The target is a YdeI/OmpD-associated family protein.

Target sequence: MAGDLPTLTLADAADWDAWLAANPESPGAWLVIAKKSSTMRTPSYAETVEVALCHGWIDSQARRHDDDSYRQRYTPRRRRSPWSQTNRATAERLIAEARMRPAGLAQVEAAKADGRWEQP

Starting binder: GPLTAAQRRRRAEARRVARVMQRLVRRLNEFYDRKEAAAEAGEEEQETPEEEAELWRLMAEHEKVKEIMQEFIAIEDVELPVPIDFVQ

A model of the two together, with the target as the first chain:
Amino acid sequence: MAGDLPTLTLADAADWDAWLAANPESPGAWLVIAKKSSTMRTPSYAETVEVALCHGWIDSQARRHDDDSYRQRYTPRRRRSPWSQTNRATAERLIAEARMRPAGLAQVEAAKADGRWEQP
Amino acid sequence: GPLTAAQRRRRAEARRVARVMQRLVRRLNEFYDRKEAAAEAGEEEQETPEEEAELWRLMAEHEKVKEIMQEFIAIEDVELPVPIDFVQ
Repeated sequence: MAGDLPTLTLADAADWDAWLAANPESPGAWLVIAKKSSTMRTPSYAETVEVALCHGWIDSQARRHDDDSYRQRYTPRRRRSPWSQTNRATAERLIAEARMRPAGLAQVEAAKADGRWEQP
Repeated sequence: GPLTAAQRRRRAEARRVARVMQRLVRRLNEFYDRKEAAAEAGEEEQETPEEEAELWRLMAEHEKVKEIMQEFIAIEDVELPVPIDFVQ
């Protein structure tokens, strides 16, 4: 099942947010993201990371898709996954902006409760 | 069509960076897998100062290399046969 993750071509960050809200039990997805030289309309990598964090998901592997785009894998954050300094800073900003969803907040609270928020 | 010399250089550099990333991710996963196993066994241990410093260094390197990799992927038609697989 994990080897058959869907590949999504979405127009913008709002479409990604809607997909995540509709698929909370999904094991993951690949997002098609336009290369900088491409005029293809997709969400930016930065936008996809922010939206994923709002839902308790995280980026991982990136792979080639075609001449105009690459694929970025997103999965739910695993139970004890570590938090990078960059992702902690982004999550703190999203919380301050009131943009975090309940699932994203739950992941942050779990990391605080078991000491991962204080680790490298 | 055939790759230019500049494209070949950039792809070679991207592959080198991908290998560095893979090694960093492997080391970080090995550490966190050990911590998870210890916690499940009720054997949680505090990192020594040396271990903590090494973890900070590895995480900082991982963040820098990830930024470089994302730049390569976003700009170049680069095949990365080695997965970059650090789940945070």

Every structure and binding outcome below was predicted by a computer model rather than measured.

## Candidate 1: Q70N

Binder Q70, in helix 2, rested against target Y45. With Q70N, binding was predicted to be poorer. The shorter amide hydrogen-bonded to Y45 instead, so glutamine's reach may have given a better fit. The starting binder remained the template, the best design so far.

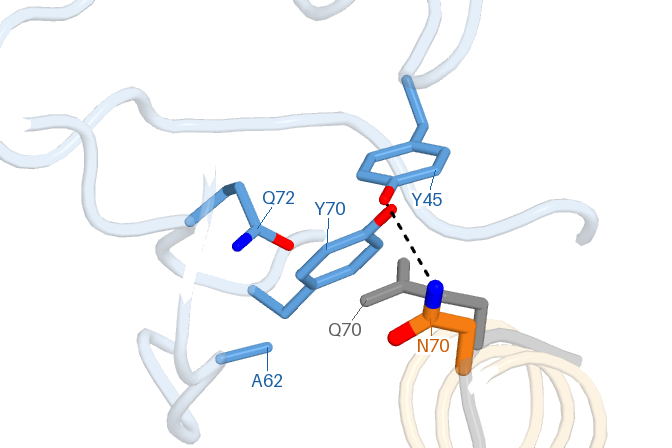
Q70N near target Y45, Y70 and Q72, with the old side chain gray, the new one orange and target residues blue. Each close-up shows one of several predicted models, with close polar atoms joined by dashes; the text counts only contacts that most of the models share.

## Candidate 2: Q88I

The binder's terminal Q88 touched target I58 and hydrogen-bonded to R77 and S84. The Q88I replacement was about neutral for predicted binding. Isoleucine only grazed target I58, D59 and P82, suggesting that the original bonds were dispensable.

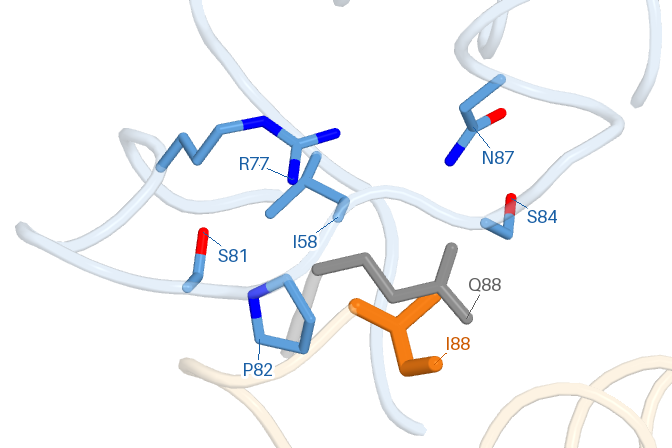
Q88I beside target I58, R77, P82 and S84.

## Candidate 3: M59I+E76Y

Binder M59, in helix 2, leaned on target S84, while loop residue E76 had no lasting partner. M59I+E76Y left the modelled affinity roughly conserved. I59 met target P82 instead, perhaps an even trade, and Y76 stayed unengaged.

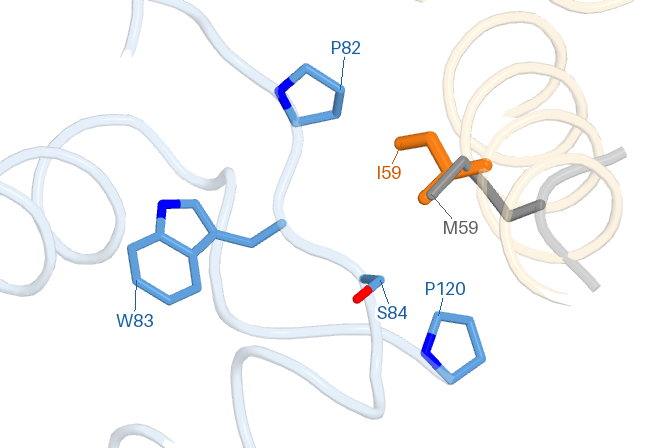
M59I near target P82, W83 and S84.

## Candidate 4: L55V+A74W

In helix 2, binder L55 had no stable target contact, while A74 touched target K36 and shared a backbone hydrogen bond with it. With L55V+A74W swapped in, the design was expected to bind much like the template. V55 stayed free, and W74 kept the bond while spreading over target K35 and Y70, to no evident benefit.

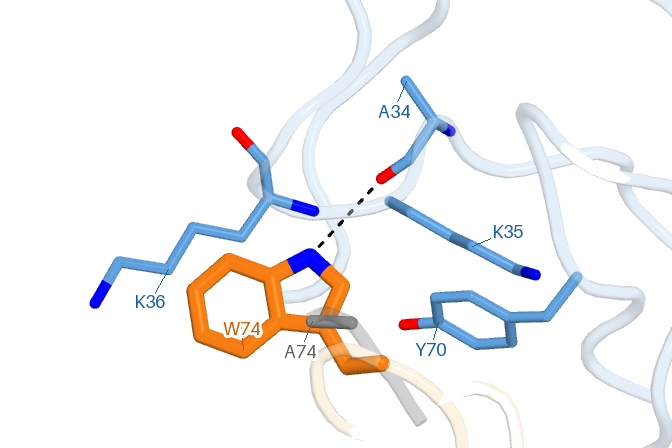
A74W beside target K35, K36 and Y70.

## Candidate 5: E63P+A74M

Binder E63, in helix 2, hydrogen-bonded to the target backbone at Q85 and T86 and to the T86 side chain; A74 held target K36. E63P+A74M was predicted to be severely detrimental. The binder could no longer be placed reliably. Proline is the likelier cause, since it disrupts helices and cannot make glutamate's bonds, but neither replacement was tried alone.

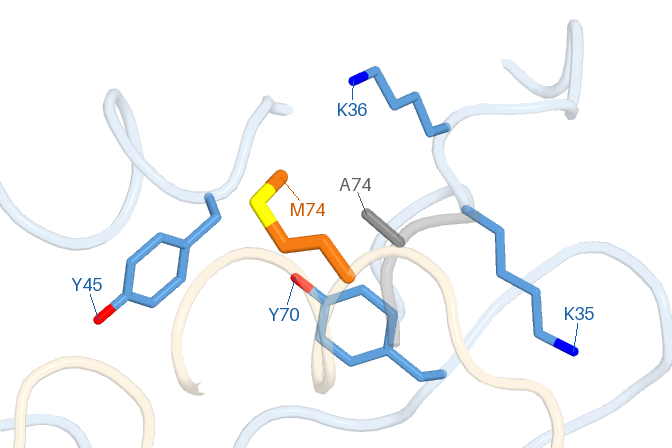
A74M with target K35, K36, Y45 and Y70.

## Candidate 6: W56K

Binder W56, in helix 2, lay against target Q119 and P120. With W56K, predicted binding was comparable. Lysine still reached P120, its carbon chain possibly standing in for part of the ring.

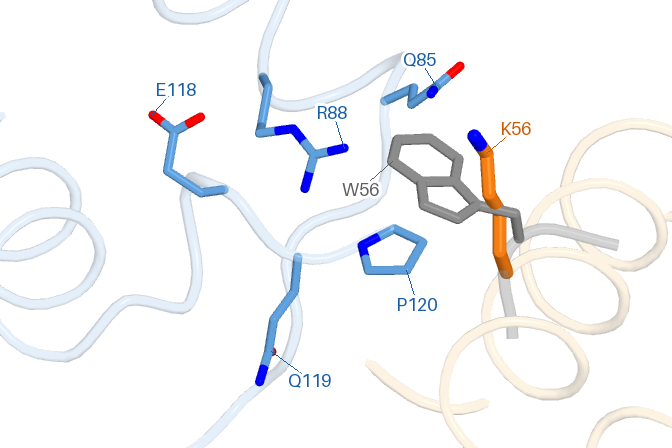
W56K near target R88, Q119 and P120.

## Candidate 7: K66I

Binder K66, in helix 2, formed a salt bridge with target D59. K66I badly hurt computed binding, and no trustworthy bound arrangement emerged. Isoleucine cannot pair with a carboxylate, so the replacement probably removed an anchor.

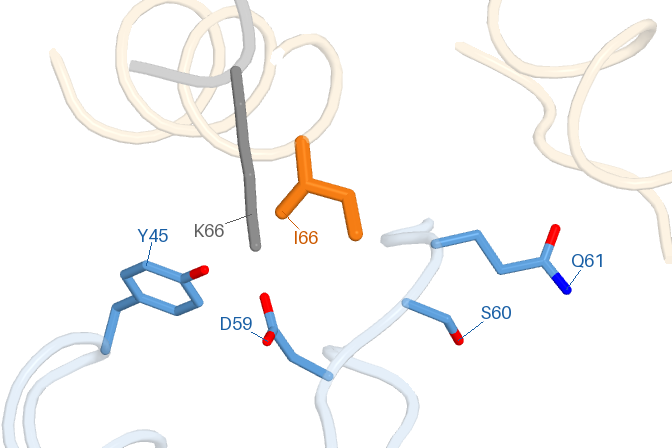
K66I with target Y45, D59 and Q61.

## Candidate 8: D85G

D85, in the binder's tail loop, sat against target Q61. D85G gave a largely unchanged predicted affinity. Glycine merely brushed target S60 and Q61, implying that the aspartate had contributed little.

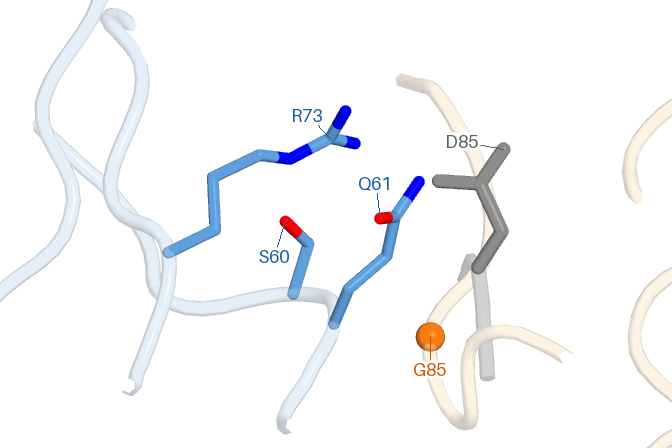
D85G beside target S60, Q61 and R73.

## Candidate 9: I84S+D85L

In the same tail, I84 skimmed target S60 and Q61, and D85 touched Q61. After I84S+D85L, the binder ended up about level with the template in modelled binding. Both new residues made only faint contact, so this stretch seemed loosely held.

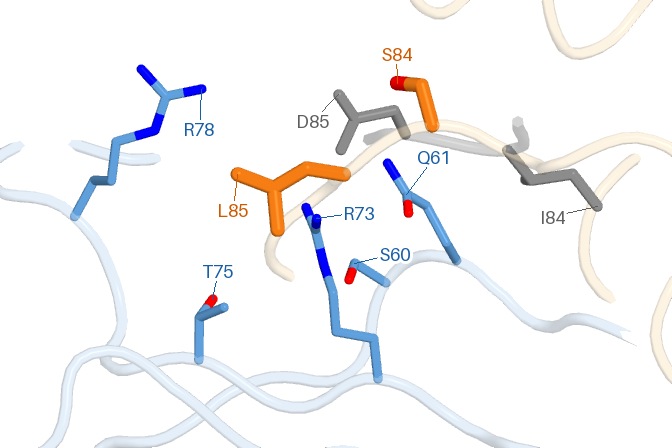
I84S+D85L near target S60, Q61 and R78.

## Candidate 10: A74T+P83I

Binder A74 bonded to the backbone of target K36, and tail residue P83 just reached target R63. A74T+P83I was predicted to be neutral. T74 added contact with target Y70, and I83 settled on target Q61. The K36 bond survived, as it had with tryptophan, probably because it needs only backbone atoms.

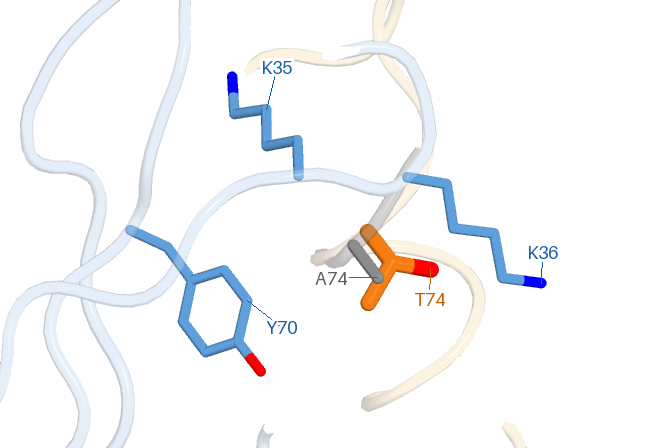
A74T beside target K35, K36 and Y70.

## Candidate 11: A39I

Binder A39, in helix 1, hardly reached target R80. With A39I, binding was expected to be similar. Isoleucine pressed against R80 but offered its charge no partner, and binder D33 lost its salt bridge to target R78.

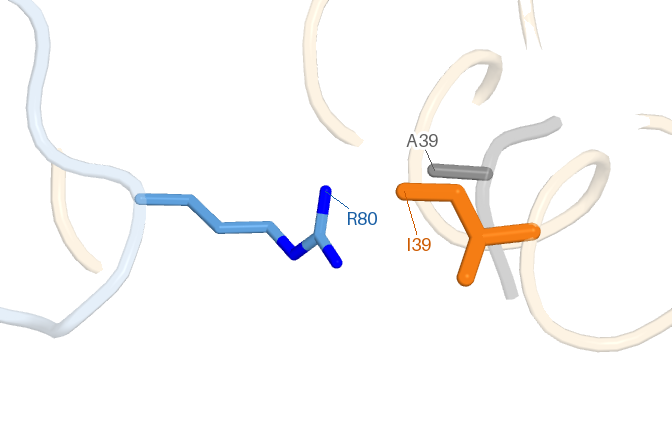
A39I next to target R80.

## Candidate 12: I84N

Binder I84 lightly touched target S60 and Q61. I84N made little difference to predicted binding. Asparagine held no consistent contact, but there had apparently been little to lose. The starting binder was still the template.

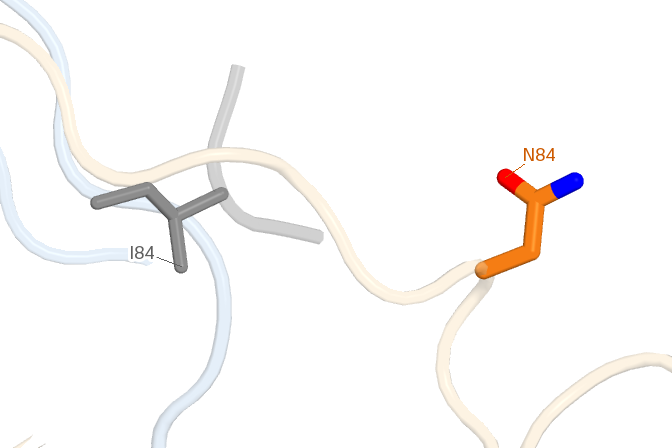
I84N, with the old binder overlaid on the new pose and no target residue close enough to draw.

## Candidate 13: Y32I+A39D

In helix 1, binder Y32 rested on target P82, and A39 grazed target R80. Introduced together, Y32I+A39D gave a greatly improved predicted affinity, and this candidate became the template.

I32 nestled among target R78, R80, S81 and P82, while D39 formed salt bridges with R79 and R80. Binder K35 and E36 also engaged R80. A compact side chain at 32 may have let the helix settle against this arginine-rich loop, with aspartate supplying the opposite charge that A39I lacked. Neither replacement was isolated, so the gain belongs to the pair.

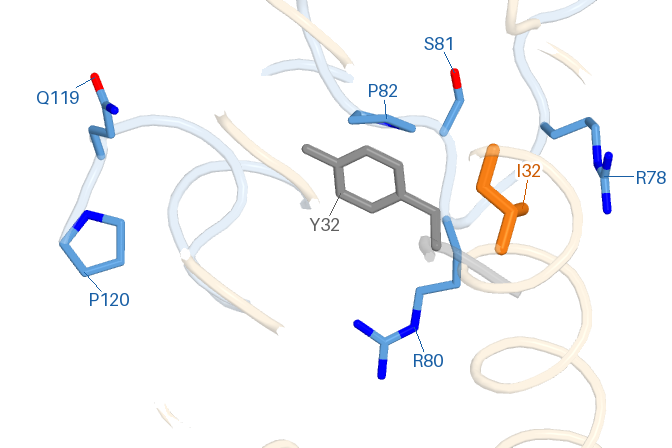
Y32I among target R78, R80, S81 and P82.

## Candidate 14: P83E+Q88N

In the new template, binder P83 touched target Q61, while Q88 touched target S60 and bonded to S81. With P83E+Q88N swapped in, computed binding stayed about the same. E83 formed a salt bridge with target R63, and N88 hydrogen-bonded to target D59, R77, S84 and N87. These polar bonds may only have repaid the cost of shedding water.

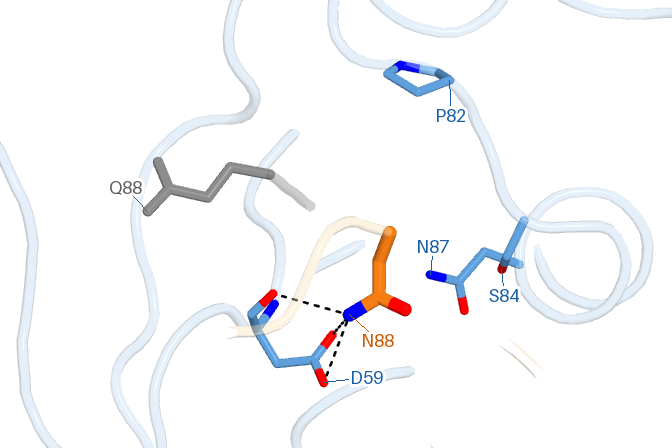
Q88N near target D59, S84 and N87, with the old binder overlaid on the new pose.

## Candidate 15: K66F

Binder K66 still paired with target D59. K66F was predicted to be detrimental. Phenylalanine found target Y45, but the salt bridge disappeared, as did hydrogen bonds from binder E36 and E63 to the target backbone at R80 and Q85. As with K66I, a hydrophobic side chain seemed a poor substitute for the charge.

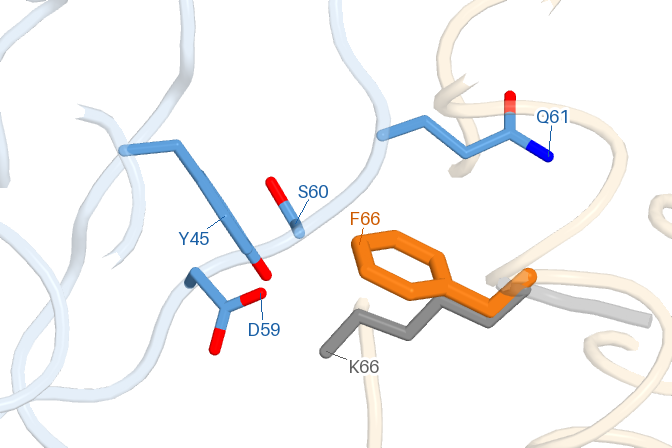
K66F near target Y45 and D59.

## Candidate 16: I32W+I84A

Binder I32 fitted against target R78, R80, S81 and P82, while I84 brushed the target strand from S60 to A62. With I32W+I84A, binding was predicted to be far poorer. W32 kept only P82, much like the original tyrosine, and A84 disengaged. Large rings may fit this target loop badly, though I84A could also have contributed.

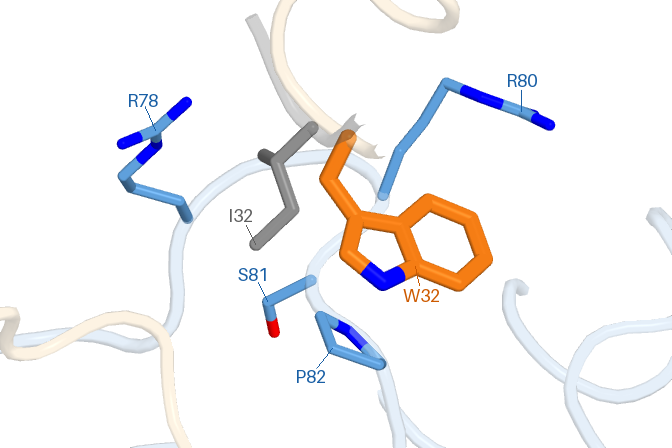
I32W with target R78, R80, S81 and P82.

## Candidate 17: E76P

Binder E76, in the loop after helix 2, made glancing contact with target K35. E76P helped predicted binding and was carried forward. Proline itself only skimmed target K35 and S37, but binder M59 and L80 gained contacts with target W83 and R63 respectively, and binder E79 formed a salt bridge with target R64. Proline restricts the backbone and may have steadied the loop in a useful shape.

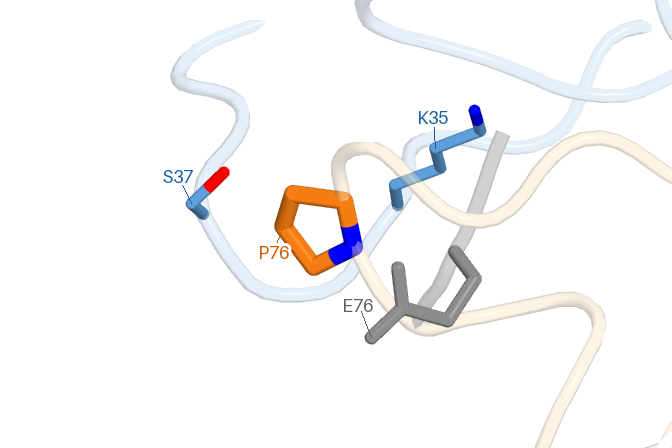
E76P near target K35 and S37.

## Candidate 18: Q70T+I84F

Binder Q70 touched target Y45 and hydrogen-bonded to Q72, while I84 now shared a backbone bond with target A62. Q70T+I84F left the modelled affinity heavily compromised. T70 kept Y45 but lost Q72, and F84 lost the backbone bond. This fits the earlier hint that position 70 needs reach, although the two effects cannot be separated.

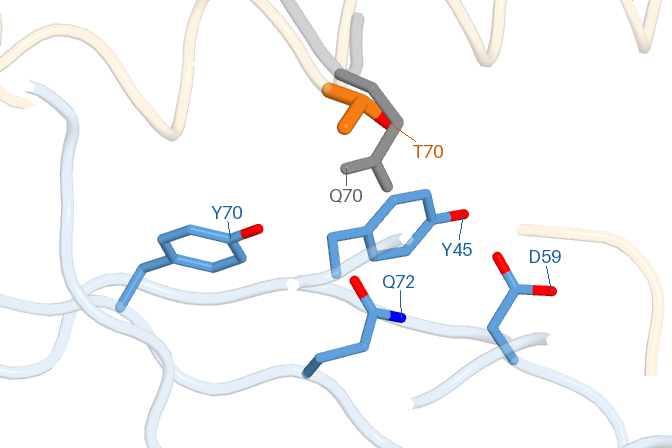
Q70T near target Y45, Y70 and Q72.

## Candidate 19: I75D

Binder I75, just past helix 2, scarcely touched target K35. Swapping in I75D produced a stronger predicted binder, which became the template. Aspartate also only grazed K35, so direct contacts do not explain the gain. Longer-range attraction to the target's lysines is one possibility.

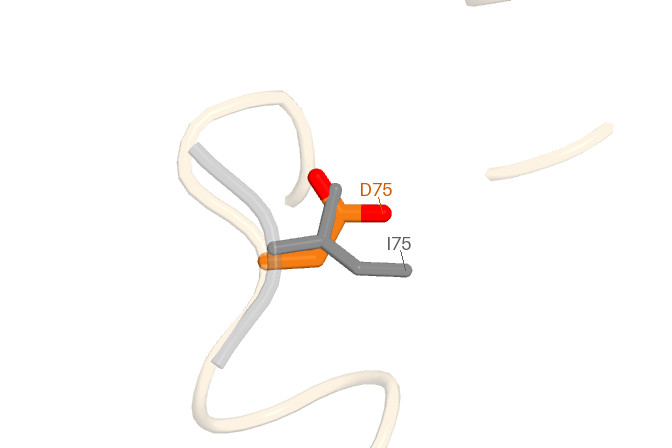
I75D, with no target residue close enough to draw.

## What the predictions favor

The best design overall carried Y32I+A39D+I75D+E76P. Its interface was modelled with confidence, and its predicted binding was far better than that of the starting binder.

Final sequence: GPLTAAQRRRRAEARRVARVMQRLVRRLNEFIDRKEAADEAGEEEQETPEEEAELWRLMAEHEKVKEIMQEFIADPDVELPVPIDFVQ

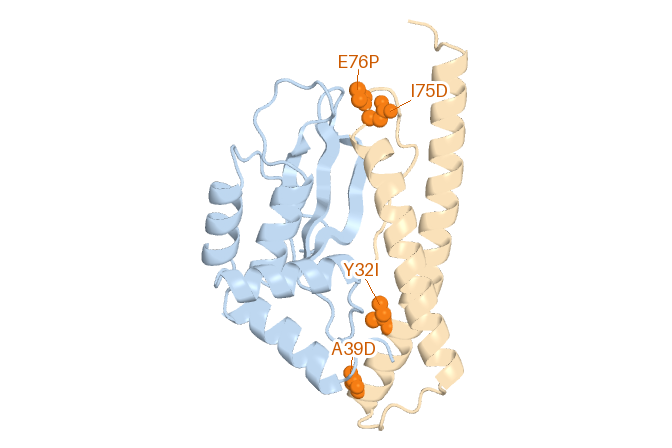
The final complex, with the target pale blue, the binder pale orange and side chains that differ from the start as orange spheres.

Against the target's R78 to P82 loop, the predictions favor a compact hydrophobic residue at binder position 32, together with acids at 33, 36 and 39 to meet the arginines. On helix 2, they favor glutamate at 63 to bond with target Q85 and T86, lysine at 66 to pair with target D59, and glutamine at 70 against target Y45. Just beyond that helix, they prefer aspartate at 75 and proline at 76, although neither makes much direct contact.

Binder W56, the backbone at 74 and the tail along target S60 to R63 extend the interface, but positions 56, 59, 74, 83, 85 and 88 each accepted other side chains with little predicted change. The predictions argue against hydrophobic replacements at 66 and shorter side chains at 70. On the weaker evidence of paired replacements, they also discourage large aromatics at 32 and proline at 63.